# Designing a minibinder for chloroplast IF-1

The target is translation initiation factor IF-1, chloroplastic, from Mesangiospermae.

Target sequence: MKEQKLIHEGLITESLPNGMFRVRLDNEDLILGYVSGRIRRSFIRILPGDRVKIEVSRYDSTRGRIIYRLRNKDSND

Starting minibinder: GMAEVSRRTRAAYDFLDAADDGELDEEEVRRGLRRVRRFRRYLVRLLRYDRRLTEADRELIRLFILMLEWFERELPIRIRQLAEERRRREGQ

In silico complex, binder last:
């Protein structure tokens, strides 16, 4: 049986070196995330202010893997 | 120097993505974990003994170590899952 990964949404609040970011989850927790290699290779840039989906381990909820950059929901404003 | 650190970190990311996507078997993941541990130990020694690093370099290395520690916690869980899946297919 595969364990389900916890997928959260959050806001990138700070860009850190080497594909790491601080992410404020929608539940207001601040965690550290690293960008998946597939996102990096796909010409997707993650910047402060972007909303993301982040895959959080059930074993360490303070850390996660950023797996999607959500298309800007506020692009009209 | 720091270029090599960045290249080896990128290789670690690629390995971890392949492991998460189910592209690696148990032995390949075990081997990758040994490389991750070795790299983290090397980075720790750089922080302790290389007095010529800039403070910016030190901050980058600390972030790399933090990232590798995350992987060192998760990869054994992945290995256990792969071993359990293999046993189910072979024993059931």
């Amino acid at each position: 049986m595969k364990e389900q990964k916890l997928i959260h949404e959050g806001l990138i609040t700070e860009s850190l070196p080497n594909g790491m970011f601080r992410v404020r989850l929608d539940n207001e927790d601040l965690i550290l995330g690293y960008v998946s290699g597939r996102i990096r290779r796909s010409f997707i840039r993650i910047l402060p202010g972007d909303r993301v989906k982040i895959e959080v381990s059930r074993y360490d909820s303070t850390r996660g893997r950023i797996i999607y950059r959500l298309r800007n929901k506020d692009s009209n404003d | 120097g720091m270029a090599e650190v960045s290249r080896r970190t990128r290789a670690a990311y690629d390995f971890l993505d392949a492991a998460d996507d189910g592209e690696l078997d148990e032995e390949e993941v075990r081997r990758g974990l040994r490389r991750v541990r070795r790299f983290r130990r090397y980075l720790v020694r750089l922080l302790r003994y290389d007095r010529r690093l800039t403070e910016a370099d030190r901050e980058l290395i600390r972030l790399f170590i933090l990232m590798l520690e995350w992987f060192e916690r998760e990869l054994p869980i992945r290995i256990r899952q792969l071993a359990e899946e293999r046993r189910r297919r072979e024993g059931q």

All structures and binding outcomes described here are computational predictions, not experimental measurements.

## Helices 1 and 3 and a binder loop

The starting design is the first template, the best design so far. Variant 1 changes its E to K at position 23, in a loop, and F to Y at position 71, in helix 3. The model cannot place the template reliably, so the old contacts are unknown. The variant ranks worse and is dropped. Its placement is also uncertain, leaving the result unexplained.

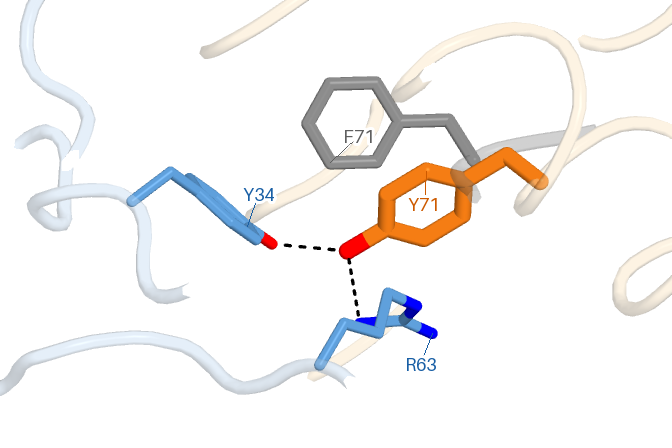
F to Y at position 71 with target Y34 and R63, showing the old side chain in gray, the new in orange and target residues in blue. Dashes in these pictures mark polar contacts in a single prediction; a bond that most other predictions lack is treated as absent in the text.

Variant 2 changes S to N at position 6 in helix 1 and E to Q at position 69 in helix 3. The pair is predicted to be neutral, and no dependable pose emerges.

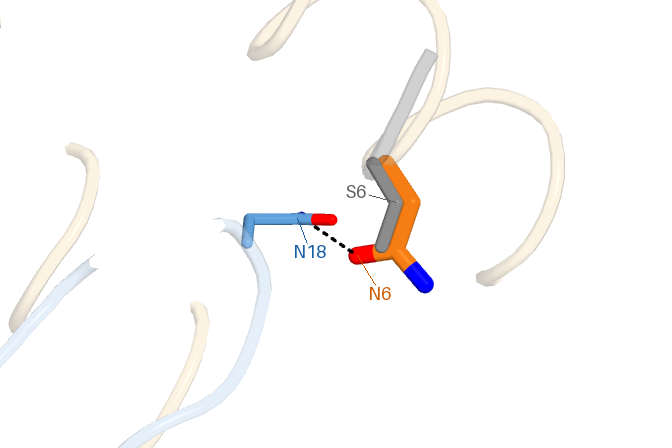
S to N at position 6 with target N18, the old binder laid onto the new pose.

Variant 3, again from the start, changes Y to W at position 13 in helix 1 and I to A at position 77 in helix 3. It ranks about the same, with its contacts still unresolved.

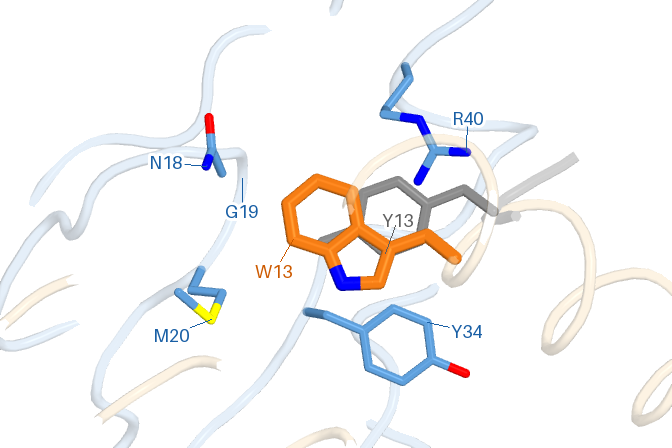
Y to W at position 13, with target N18, Y34 and R40.

Variant 4 changes R to Y at position 10 in helix 1, where the arginine has no assignable partners. It ranks better than the start and becomes the template. In a now credible pose, Y10 lies against target N18, G19 and R40 and hydrogen-bonds to the G19 backbone. A neutral ring probably suits the neighborhood of target R40 better than another positive charge.

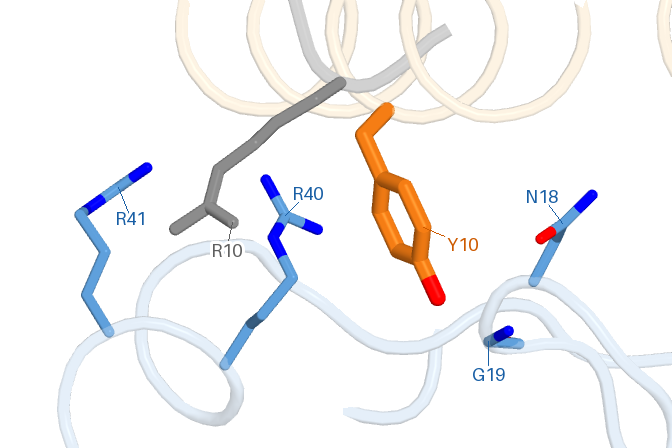
R to Y at position 10, with target N18, G19 and R40.

## The target strands around Y34

Variant 5 changes M to F at position 67 in helix 3, where methionine contacts target L32 and Y34. The edit is predicted to be neutral and is not kept. F67 meets target M20 and Y34 while binder L63 picks up target L32, apparently an even exchange of nonpolar contacts.

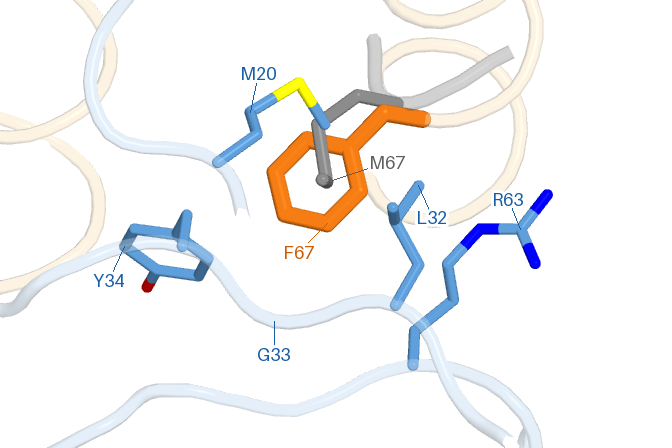
M to F at position 67, with target M20, L32 and Y34.

Variant 6 changes D to T at position 20 in helix 1 and F to I at position 64 in helix 3. D20 forms salt bridges with target K5 and R65 but sits near the acidic target E55; F64 rests on target N18 and M20. This variant is expected to be a much stronger binder and becomes the template.

T20 contacts target R65, I64 only grazes the old partners of F64, and binder D17 and W70 gain hydrogen bonds to target Y34 and S57, respectively. Less repulsion at 20 or less crowding at 64 could be responsible, but the effects cannot be separated.

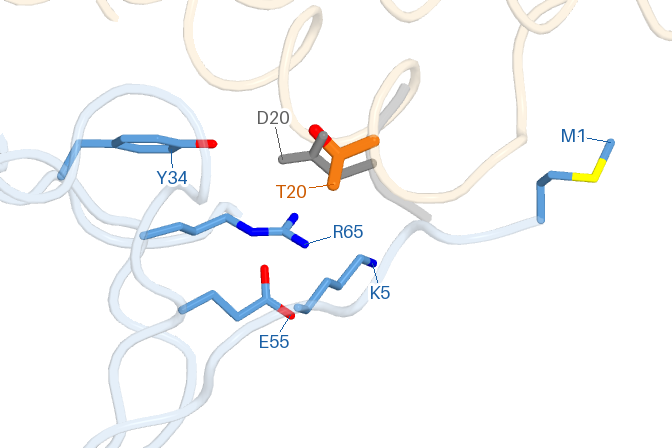
D to T at position 20, with target K5, E55 and R65.

## Around the target's N18 loop and helix

Variant 7 changes Y to I at position 13 and, in helix 3, E to L at position 74. Y13 hydrogen-bonds to the target N18 backbone and leans on target Y34; E74 hydrogen-bonds to target S57. The pair ranks far worse and is discarded. Both new side chains only skim the target, and binder D17 loses its bond to target Y34. Isoleucine plausibly lacks the reach and hydroxyl needed at 13, though neither edit is tested alone.

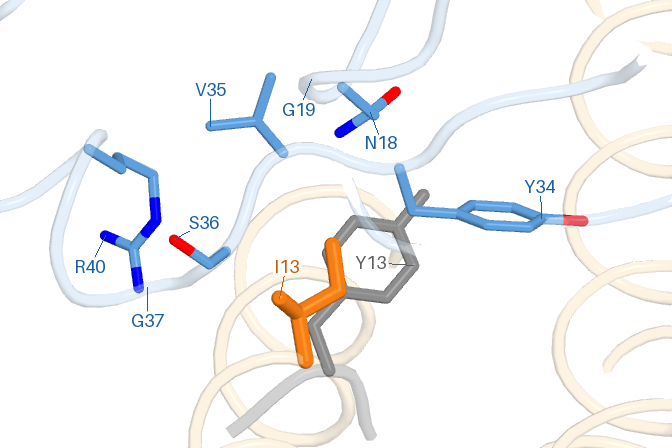
Y to I at position 13, with target N18, Y34, V35 and G37.

Variant 8 changes L to S at position 60 in helix 3, where leucine touches target P17 and N18. The ranking is essentially unchanged, and the template stays. S60 still reaches target P17, suggesting that a large nonpolar group is dispensable here.

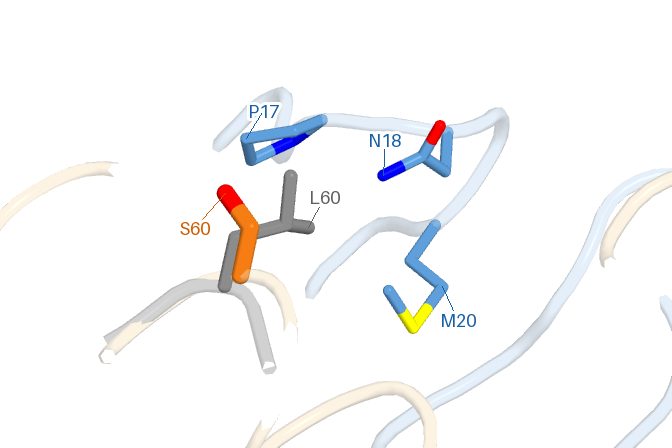
L to S at position 60, with target P17 and N18.

Variant 9 changes Y to V at position 13 and T to Y at position 20. Y13 spans target N18 and Y34, while T20 meets target R65. The edits are predicted to diminish binding sharply and are dropped. V13 retains contact with target Y34 but loses the backbone hydrogen bond, and Y20 lies against target K5 and R65. Binder D17 again loses its bond to target Y34, so Y13 may support a local network, although the bulk of Y20 could also matter.

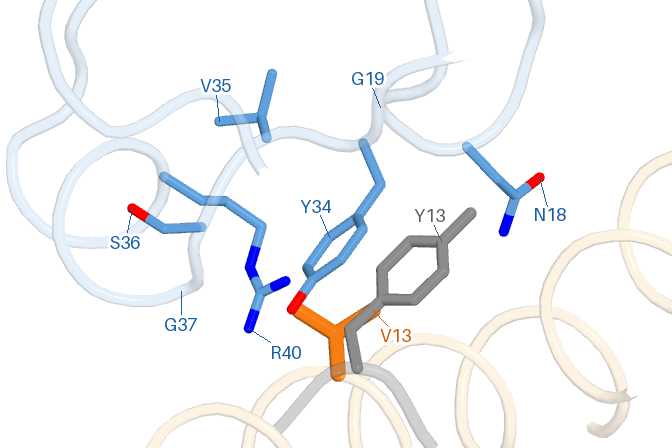
Y to V at position 13, with target N18 and Y34.

Variant 10 changes Y to T at position 10 and D to L at position 17, both in helix 1. Y10 engages target N18, G19 and R40; D17 hydrogen-bonds to target Y34 and the G37 backbone and pairs with target R65. By the model, the variant is far less likely to bind, and it is set aside. It cannot be placed reliably, perhaps because threonine is too short and leucine cannot replace the polar bonds.

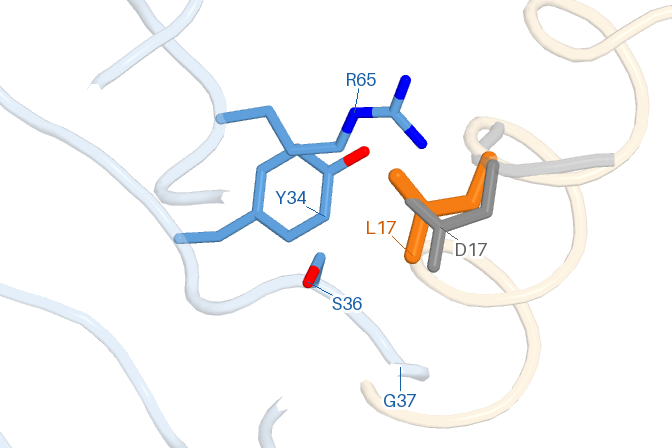
D to L at position 17 with target Y34, G37 and R65, the variant laid onto the template's pose.

## Target Y34 and the edge near S57

Variant 11 changes L to F at position 16 in helix 1 and E to L at position 74. Binder L16 contacts target Y34, and E74 hydrogen-bonds to target S57. The pair is predicted to boost binding, giving a new template.

F16 and L74 rest against those same partners. Binder L63 gains contact with target L32, and backbone hydrogen bonds link binder T20 to target K5 and binder L66 to target R63, while binder W70 leaves target Y34 and S57. The benefit may come from this broader adjustment. Since L74 is accommodated here, the loss of Y13 looks the likelier problem in variant 7.

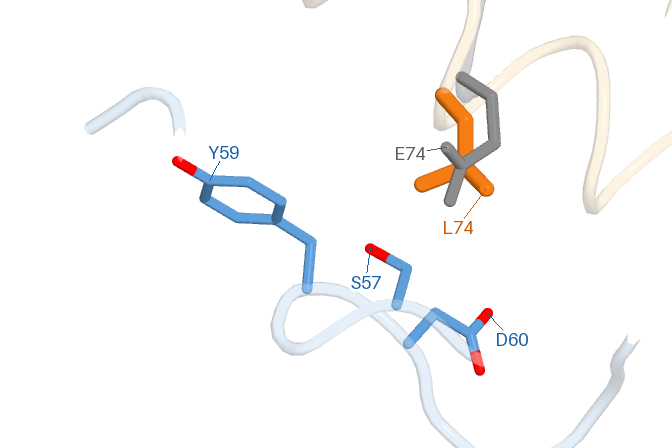
E to L at position 74, with target S57, Y59 and D60.

Variant 12 changes P to E at position 76, a helix 3 site without persistent target contact. It is predicted to be neutral and is not retained. E76 also finds no steady partner, and although proline often strains helices, its removal brings no evident gain.

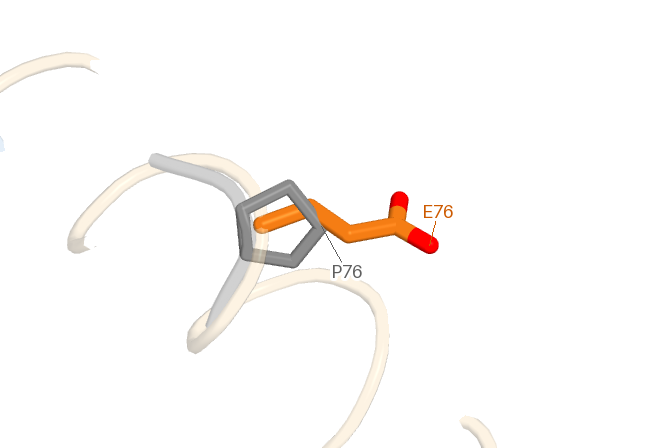
P to E at position 76, with no target residue close enough to draw.

## Helix 1 and the target surface around M20

Variant 13 changes Y to E at position 10 and Y to N at position 13. These tyrosines bond to the target backbone at G19 and N18 and cover target R40 and Y34. The pair is predicted to be strongly deleterious and is rejected. The replacements make only glancing contacts, and binder L63 and M67 lose target L32. Even an opposite charge near target R40 seems unable to compensate for the missing rings and hydrogen bonds.

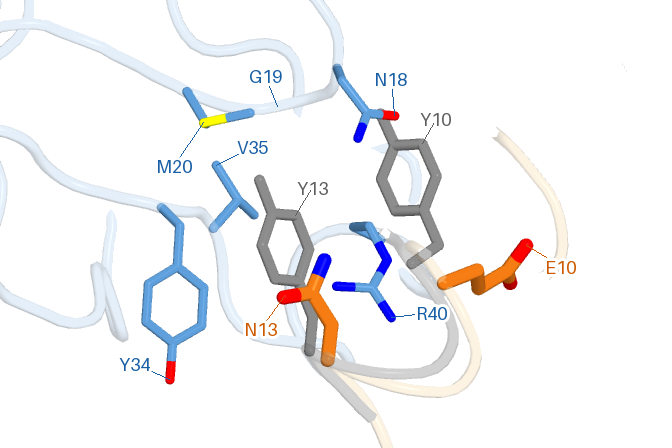
Y to E at position 10 and Y to N at position 13, with target N18, G19, Y34 and R40.

Variant 14 changes D to A at position 17 and, in helix 3, L to G at position 63. D17 links target Y34, G37 and R65; L63 nestles against target L16, M20 and L32. The variant ranks far worse, so the template stands. A17 keeps only a packing contact with target R65, G63 has no steady partner, and the shifted pose loses the salt bridge from binder D14 to target R40. Lost polar bonds, lost packing and glycine's flexibility could all contribute.

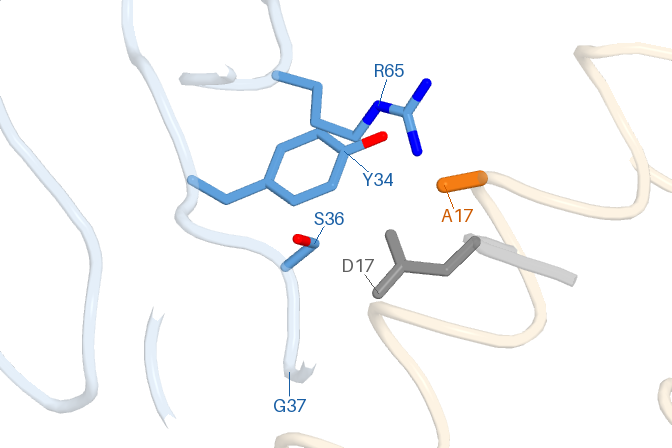
D to A at position 17, with target Y34, G37 and R65.

Variant 15 changes F to N at position 16, which touches target Y34, and L to Y at position 63, on the target's L16, M20 and L32 patch. It ranks level with the template and is not adopted. N16 hydrogen-bonds to target Y34, while Y63 covers the patch and bonds to target R22. Both sites may accept alternatives that preserve contact, or the edits may offset each other.

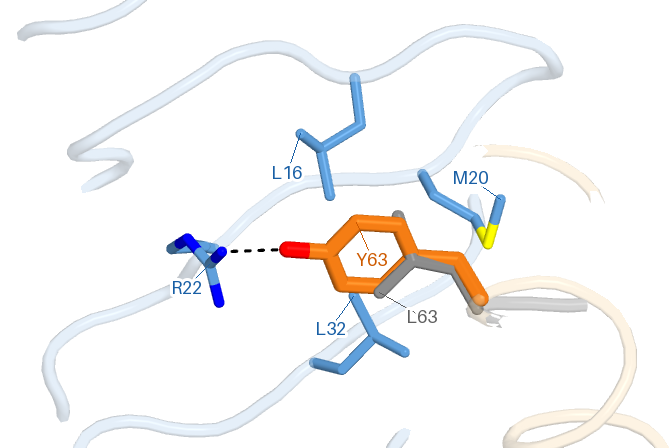
L to Y at position 63, with target L16, M20, R22 and L32.

## Further positions on helix 3

Variant 16 changes L to S at position 60, beside target P17 and N18, and Q to E at position 81, which brushes target Q4. Predicted binding is about the same, and neither edit is kept. S60 makes only light contact, while E81 hydrogen-bonds to the target M1 backbone. A bond to a probably flexible terminus may be worth little.

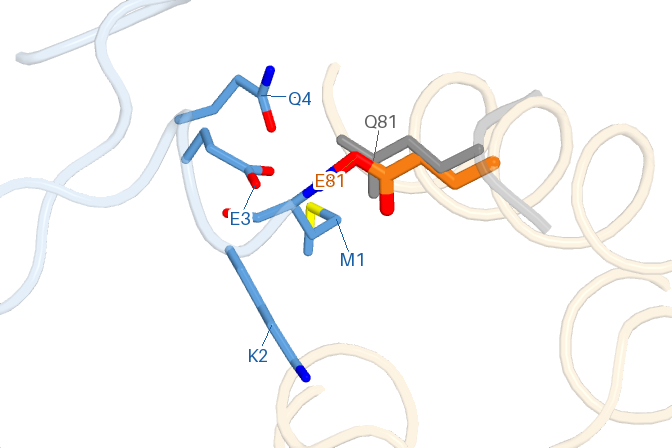
Q to E at position 81, with target M1 and Q4.

Variant 17 changes I to M at position 64, where isoleucine grazes target N18 and M20. The edit is predicted to be neutral and is left out. M64 sits more fully against target M20, but that added contact appears unimportant.

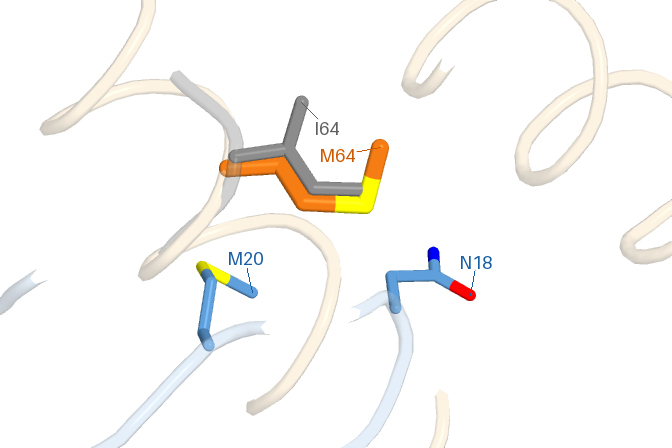
I to M at position 64, with target N18 and M20.

## The whole interface

The best design is variant 11, which ranks far better than the start and has a confidently modelled interface. Its edited residues are Y10, F16, T20, I64 and L74.

Final sequence: GMAEVSRRTYAAYDFFDAATDGELDEEEVRRGLRRVRRFRRYLVRLLRYDRRLTEADRELIRLIILMLEWFERLLPIRIRQLAEERRRREGQ

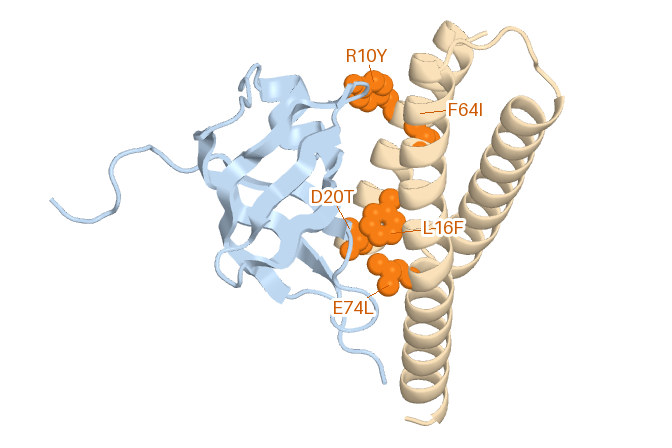
The final complex, with the target pale blue, the binder pale orange and side chains that differ from the start as orange spheres.

On binder helix 1, the predictions favor tyrosines at 10 and 13, which combine ring packing with hydrogen bonds to the target's N18–G19 backbone. They also favor aspartate at 17, joining target Y34, G37 and R65. Of these, only Y10 is supported by an isolated edit. Binder D14 pairs with target R40 and R41, and binder D21 with target K5 and R65, whereas a small neutral residue appears to suit position 20, near target E55.

On helix 3, the favored design sets nonpolar L63, M67 and F71 against the target surface formed by L16, M20, L32 and Y34, with binder W70 and R73 engaging target D60. Binder F16 and L74 are favored as a pair, while positions 60, 76 and 81 tolerate the replacements tried. The predictions argue against combinations that shrink either helix 1 tyrosine, remove the carboxylate at 17 or strip the side chain from 63.